# Side-chain replacements in a nanobody against a Roadblock/LAMTOR2 domain

The binder covers a surface made of an exposed strand, the loop leading into it and nearby helices, where nonpolar patches lie between charged side chains. The target is a Roadblock/LAMTOR2 domain-containing protein from Parachela, and the binder is a 115-residue nanobody. All structures are computer models, and all binding effects are predicted from them rather than measured.

Target: MAEELKRSIQEVMKATPGVRGVVIGDRDGVPILRVHDETVPETAFRPGFLSSVGFATDQASKLGHGKARHIISIHERHQMIHFQMDPLILTVIADADANTGILLSLDKELSDVMEAVRIAVQ

Starting nanobody: QVQLVESGGGLVQAGGSLRLSCAASGFDDIPDYMYWYRQAPGKEREWVAAISDDGSDTEYADSVKGRFTISRDNAKNTVYLQMNSLKPEDTAVYYCYVLDWFSYWGQGTQVTVSA

Computed backbone of the complex, before any changes:
């Protein structure tokens, strides 16, 4: 069962150009699982990173445009998309030049994985 | 199967010390990092300390720096948390945590620090 989840994530990553890592975390900012290649630095899994994303999402939701659905950060080497899938956060880490529009479909591509993780952690 | 077993918790007065242990088994290789987290009633889990597989890289939350020391004995596959100068605010269940590709938690050990 756990290996089937890993394999499913790996297949989506393989099919999506430029994806380097997938992290699923809980609301407290604690990683539940990660699948990534060696180009993703260990600091991407630091305690507190995902809780900072949760805080940023809450603040963005106060800007008068309704609830924030995603946080996208684009940096020199990587871009990241943090999908709010309460009670979980799905983080996709990709090359900075990857097609962001394609990356934005990954919450749907991984929806069965996210449901399995949601059930497992309850 | 992977198991993490914490021990060493208890009741101690403020200013006192405790040493927690986390015995790990069922891993093929030593995990890159092992972590201590804690959770007080009604609060979110809080990271406390981390140690690398060879012990050369240690990190601490600001709230425990200078008071807590993480160490490991790889021959026993055990990680320790030495907690000195304990405060009532340190009262919590302390958990050992490992993130391989998937996360593993121990059952926790209660630490209670009385005033």
């Amino acid at each position: 069962m756990a290996e089937e989840l890993k394999r499913s994530i790996q297949e989506v990553m393989k099919a999506t150009p430029g994806v380097r890592g997938v992290v699923i975390g809980d609301r407290d900012g604690v990683p539940i699982l990660r699948v990534h290649d060696e180009t993703v630095p260990e600091t991407a899994f630091r305690p507190g990173f995902l809780s900072s994303v949760g805080f940023a999402t809450d603040q963005a939701s106060k800007l008068g445009h309704g609830k924030a659905r995603h946080i996208i950060s684009i940096h020199e080497r990587h871009q990241m998309i943090h999908f709010q899938m309460d009670p979980l956060i799905l983080t996709v880490i990709a090359d900075a030049d990857a097609n962001t529009g394609i990356l934005l479909s990954l919450d749907k591509e991984l929806s069965d994985v996210m449901e399995a993780v949601r059930i497992a952690v309850q | 199967q992977v198991q993490l077993v914490e021990s060493g918790g208890g009741l101690v007065q403020a200013g006192g010390s405790l040493r927690l242990s986390c015995a790990a088994s069922g891993f093929d290789d030593i995990p890159d990092y092992m972590y201590w987290y804690r959770q007080a009633p009604g609060k979110e889990r809080e990271w406390v300390a981390a140690i690398s597989d060879d012990g050369s890289d240690t990190e601490y939350a600001d709230s425990v720096k200078g008071r807590f020391t993480i160490s490991r004995d790889n021959a026993k596959n055990t990680v320790y948390l030495q907690m000195n100068s304990l405060k009532p605010e340190d009262t919590a269940v302390y958990y050992c945590y490992v993130l391989d590709w998937f996360s593993y938690w121990g059952q926790g050990t209660q630490v209670t620090v009385s005033a």

Numbering is sequential along each chain, without an antibody scheme. At the start, the binder's CDR3 runs along target residues P31 to R34, while its CDR1 meets target E42 and P47. In the framework, binder R45 forms salt bridges with target D26 and D28. Each trial modifies the working design, the best one so far.

## Trial 1: Y33H+F102M

Y33H+F102M is predicted to weaken binding. In CDR1, histidine rests against target E42 as tyrosine did. In CDR3, phenylalanine lay against target I32 and L33, whereas methionine only grazes them and target A2. Poorer nonpolar packing may contribute, although the replacements are not tested separately.

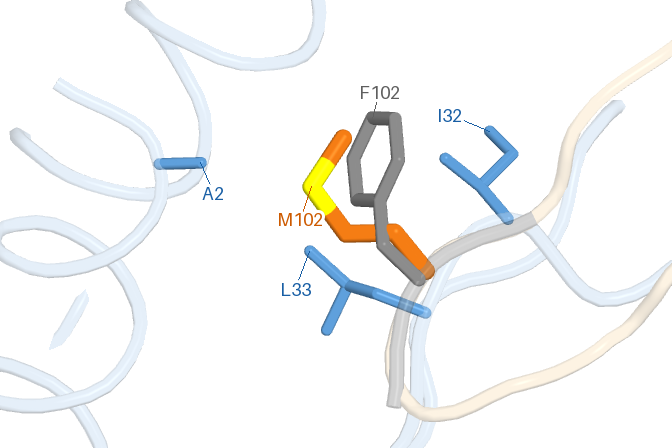
F102M near target A2, I32 and L33, with the old side chain gray, the new one orange and target residues blue. Here and below, any dashes link polar atoms that lie close in one sampled model; only those that persist from model to model count as bonds in the text.

## Trial 2: T58A+L99F+F102G

Introduced into this binder, T58A+L99F+F102G is a large setback for predicted binding. The variant has no reliable placement on the target. Binder T58 had no stable contact, but L99 sat against target P31 and R34, where a ring may be too bulky. Glycine removes the side chain that covered target I32 and L33.

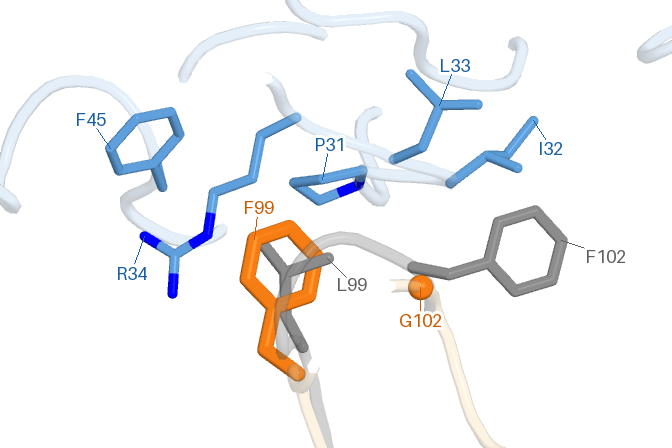
L99F and F102G, overlaid on the earlier design's pose, with target P31, I32, L33, R34 and F45.

## Trial 3: L99Y+S103V

The L99Y+S103V variant is expected to associate far less readily than the working design. Its position on the target is uncertain. Tyrosine puts another ring in the leucine's place, and valine lacks the hydroxyl with which binder S103 hydrogen-bonds to the backbone of target I32. Either could disturb CDR3.

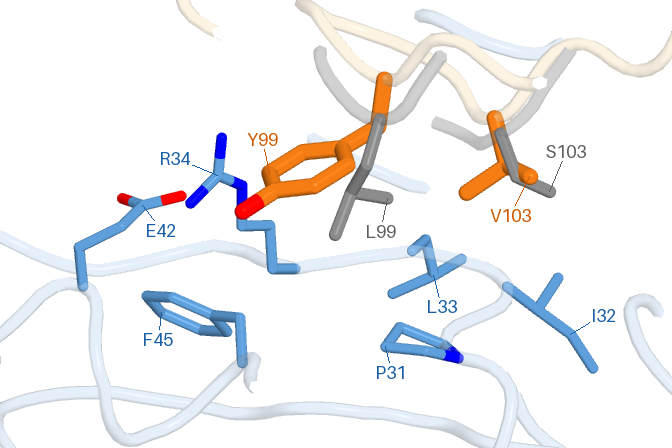
L99Y and S103V, superimposed on the earlier pose, with target P31 to R34, E42 and F45.

## Trial 4: L99E+W101F

L99E+W101F produces much looser predicted binding. No dependable complex emerges. Glutamate could in principle pair with target R34, but it brings charge to a nonpolar contact with target P31. Phenylalanine offers less surface than binder W101, which spanned target A2, K6 and L33.

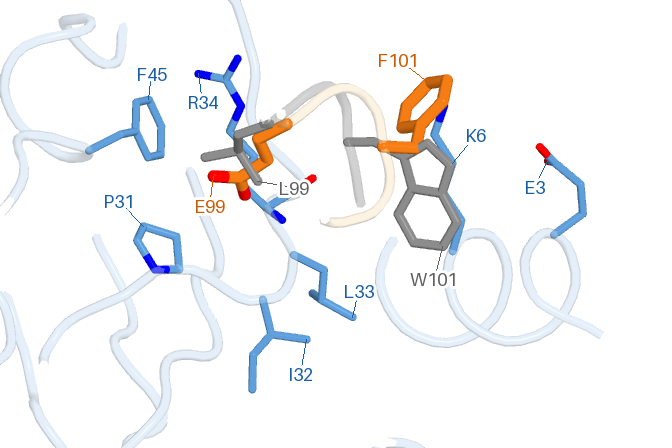
W101F and L99E, placed on the earlier pose, with target E3, K6, P31 to R34 and F45.

## Trial 5: Y33R+L99Q

When Y33R+L99Q is introduced, the computed complex is far weaker. Its geometry is unresolved, so there is no evidence that arginine pairs with target E42, which the tyrosine touched. Glutamine is near leucine in size but polar, and may suit target P31 poorly.

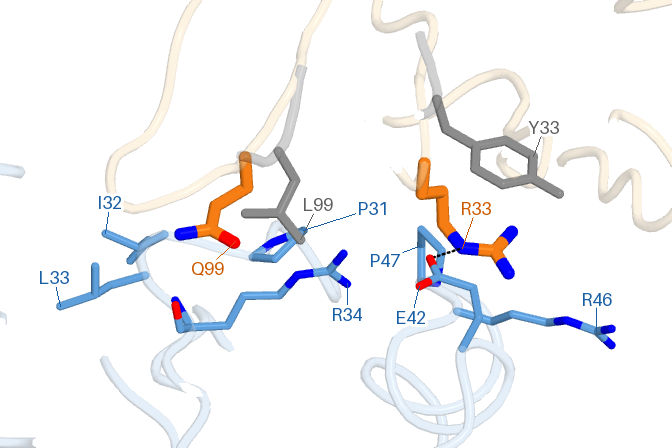
L99Q and Y33R with target P31 to R34, E42, R46 and P47.

## Trial 6: Y35N+Y97E+L99M

The modeling suggests that Y35N+Y97E+L99M greatly loosens binding. The binder again finds no settled position. Polar side chains replace its rings at Y35, against target P47, and Y97, which covered target V30 and hydrogen-bonded to the P31 backbone. With those losses, the milder change to methionine cannot be judged alone.

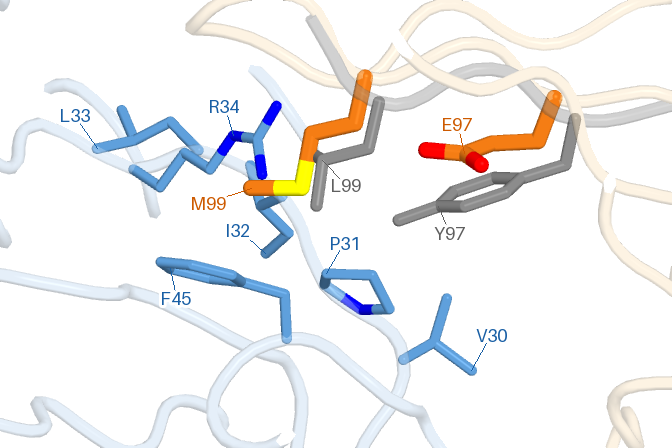
L99M and Y97E with target V30 to R34 and F45.

## Trial 7: Y33M+Y35V+F102L

In a word, the prediction for Y33M+Y35V+F102L is better. Binder position 33 trades its contact with target E42 for one with F45, a natural partner for methionine. Valine still meets target P47, and leucine keeps target L33 but leaves I32.

Elsewhere, binder D32 gains a salt bridge with target R34, L99 reaches target F45, and W101 reaches target V35. Binder E44 stops pressing on the like-charged target D28. Smaller side chains may let the binder settle more closely, though no single replacement can be credited. The variant becomes the working design.

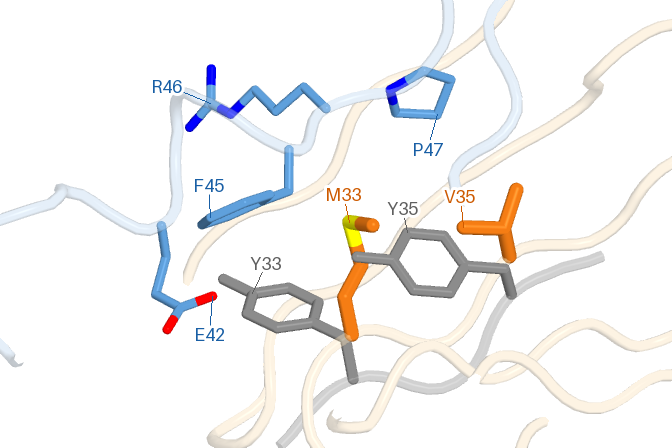
Y33M and Y35V with target E42, F45, R46 and P47.

## Trial 8: L102I+S103M

L102I+S103M is a setback for predicted binding. Isoleucine only brushes target I32 and L33, where leucine sat firmly on L33. Methionine keeps the main-chain pairing with target I32 but loses serine's additional hydrogen bonds to the P31 and I32 backbone. Binder L99 and W101 also lose target F45 and V35, respectively, suggesting that CDR3 shifts.

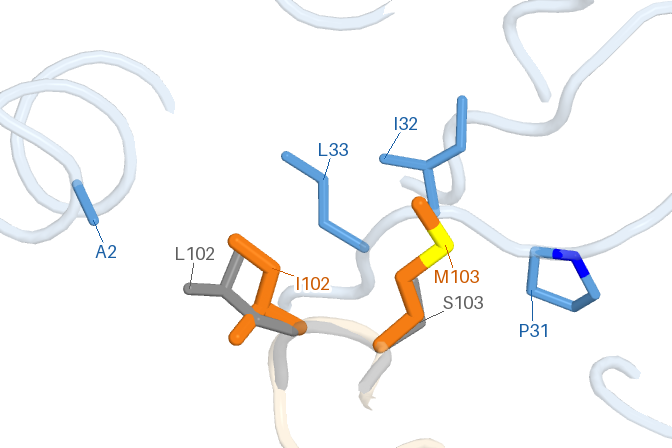
S103M and L102I with target A2, P31, I32 and L33.

## Trial 9: L99I+D100N+S103T

The L99I+D100N+S103T variant is predicted to associate much less readily. Although each replacement is conservative, no trustworthy complex results. Isoleucine and threonine branch next to the backbone, which might crowd a loop lying close along target P31 to R34. Asparagine removes a negative charge where the binder's backbone bonds to target R34.

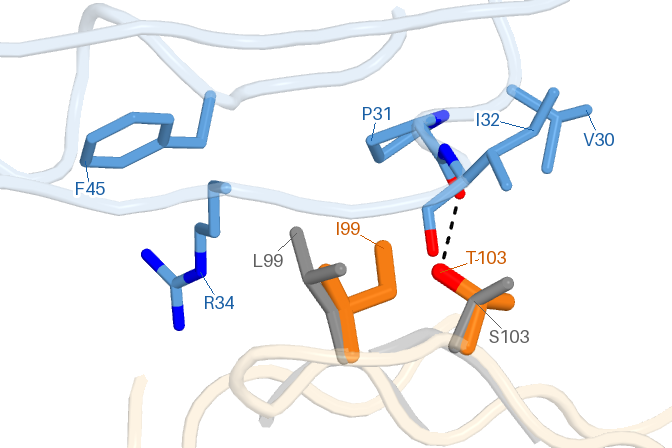
S103T and L99I with target V30, P31, I32, R34 and F45.

## Trial 10: M33Y+V35Y+G55S

Compared with the working design, M33Y+V35Y+G55S gives looser computed binding. The restored binder Y33 leaves target F45 for E42 and R46, hydrogen-bonding to the latter, while Y35 still meets target P47. The salt bridge from binder D32 to target R34 disappears. Binder position 55 makes no lasting contact before or after, so the result probably reflects a preference for the smaller CDR1 pair.

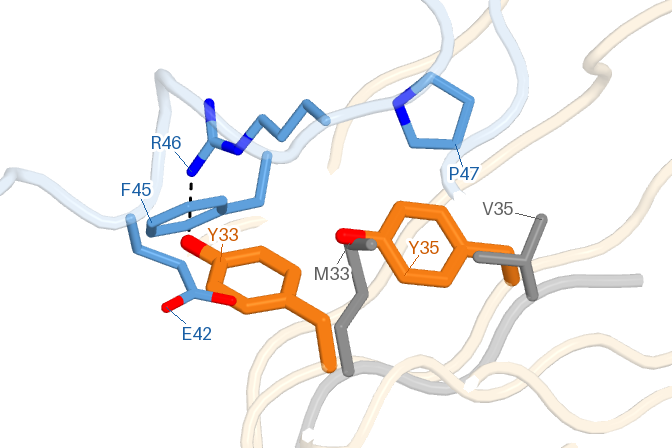
M33Y and V35Y with target E42, F45, R46 and P47.

## Trial 11: Y97F+L99D+L102E

With Y97F+L99D+L102E, the predicted complex is much weaker. The binder cannot be placed with confidence. Carboxylates, which are costly to bury, replace the leucines that met target P31, F45 and L33. Phenylalanine also lacks the hydroxyl that bonded to the backbone of target P31.

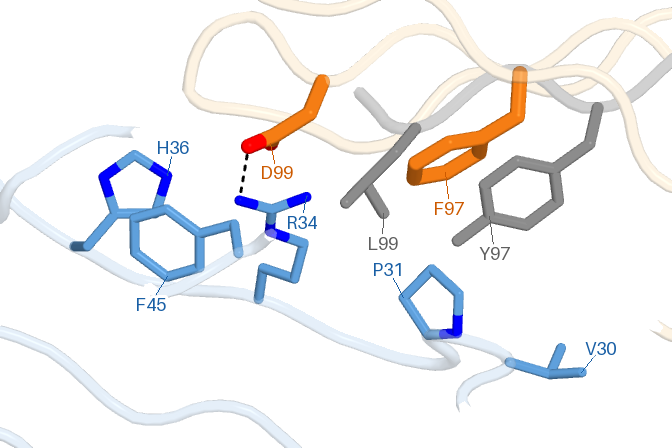
L99D and Y97F with target V30, P31, R34, H36 and F45.

## Trial 12: D32K+D100N+S103D

Modeling indicates that D32K+D100N+S103D loosens binding sharply. No binding geometry is well supported. Lysine might complement target E42, but it reverses the charge that paired with target R34, and D100N removes another nearby acid. Aspartate at binder position 103 cannot donate hydrogen bonds to the target backbone as serine can.

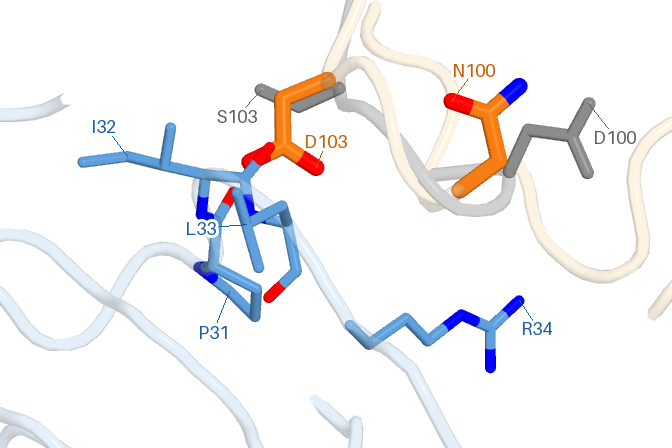
S103D and D100N, overlaid on the earlier pose, with target P31 to R34.

## Trial 13: S52N+D100E

The predicted verdict on S52N+D100E is better. Binder position 52, in CDR2, has no persistent contact as either residue, and glutamate keeps both the charge at position 100 and its backbone hydrogen bond to target R34. The new contact lies elsewhere, a hydrogen bond from binder E59 to the backbone of target G48, so the benefit may be indirect. Both replacements are carried forward.

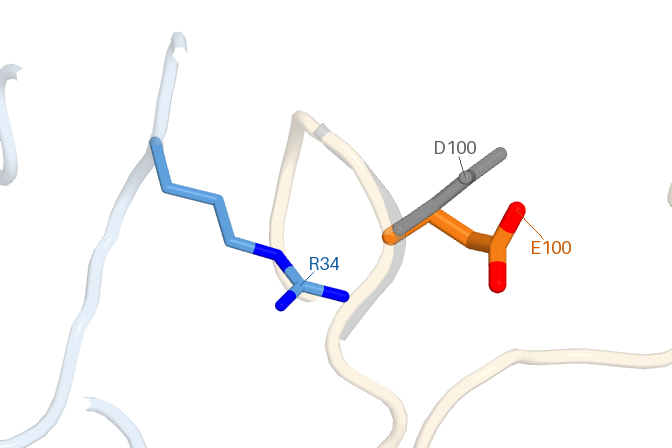
D100E beside target R34.

## Trial 14: D53K

D53K is an improvement for predicted binding. Neither side chain at this CDR2 position holds a contact with the target, and binder L102 loses its packing against target L33. The contacts do not explain the gain, though reducing the binder's negative charge near an acidic surface might help. D53K joins the working design.

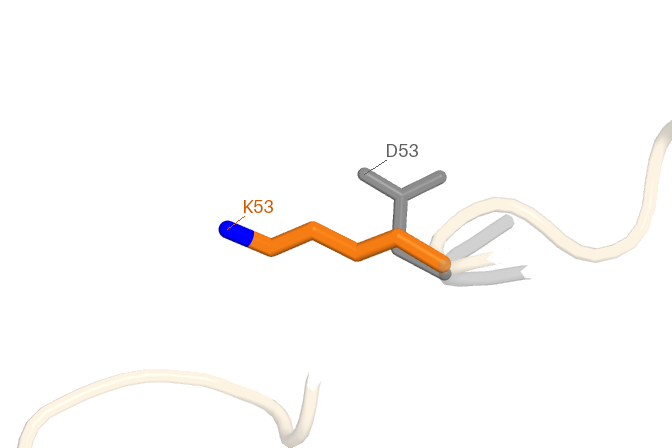
D53K, with no target residue close enough to be drawn.

## Trial 15: S103R

The S103R variant is expected to associate less readily than the working design. Arginine keeps the main-chain pairing and packing with target I32 but gives up serine's other hydrogen bonds to the P31 and I32 backbone. It forms a salt bridge with target D26 as binder R45 loses its own, so the ion pair is merely exchanged. Binder E59 also leaves target R46. Together with trial 8, this points to the value of a small hydrogen-bond donor here.

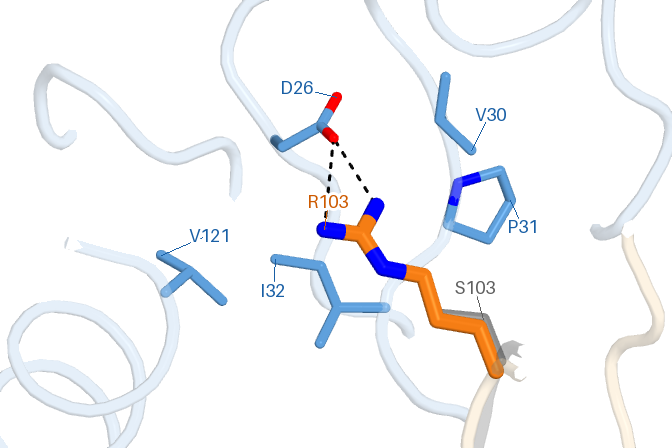
S103R with target D26, V30, P31, I32 and V121.

## Trial 16: A50P+Y97F+E100V

A50P+Y97F+E100V produces far looser predicted binding. Proline meets target P47 as alanine did, but may strain the binder's strand. Phenylalanine lies against target V30 and P31 without tyrosine's hydrogen bond. Valine keeps the backbone bond to target R34 but drops the charge. Binder E59 exchanges its packing on target R46 and its bond to G48 for a salt bridge with R46, and binder M33 gains target R46 and P47. These added contacts evidently do not compensate.

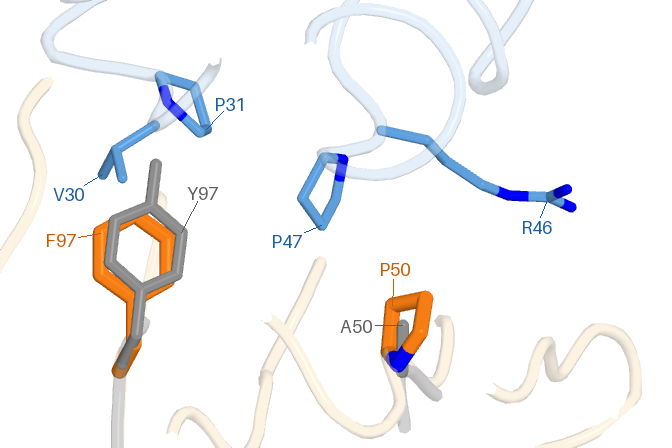
Y97F and A50P with target V30, P31, R46 and P47.

## Final design

The best design comes from trial 14 and carries Y33M+Y35V+S52N+D53K+D100E+F102L. It is predicted to bind far better than the starting nanobody, with a confidently modeled interface. In this model, binder N52 also hydrogen-bonds to target E42, and binder D57 forms a salt bridge with target R46.

Final nanobody: QVQLVESGGGLVQAGGSLRLSCAASGFDDIPDMMVWYRQAPGKEREWVAAINKDGSDTEYADSVKGRFTISRDNAKNTVYLQMNSLKPEDTAVYYCYVLEWLSYWGQGTQVTVSA

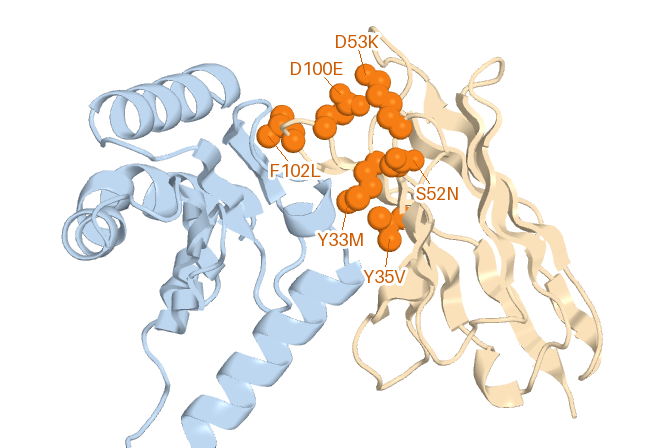
The final complex, with the target pale blue, the binder pale orange and side chains that differ from the start as orange spheres.

## What the target wants from a binder

The predictions favor a CDR3 that follows target P31 to R34 closely. On the binder, this means leucine at 99 against target P31, R34 and F45, tryptophan at 101 across target A2, K6, L33 and V35, and tyrosine at 97 and serine at 103 to bond with the target backbone. Every variant lacking L99 loses a reliable placement, although each carries other replacements too.

Around this core, the models favor methionine at binder position 33 on target F45 and valine at 35 on target P47, adopted together with leucine at 102. They also favor acids at binder positions 32 and 100 near target R34, lysine over aspartate at 53, and retention of framework R45 opposite target D26 and D28.

The predictions argue against charges on the nonpolar CDR3 contacts, long side chains at binder position 103, and new salt bridges made at the expense of hydrogen bonds to the target backbone.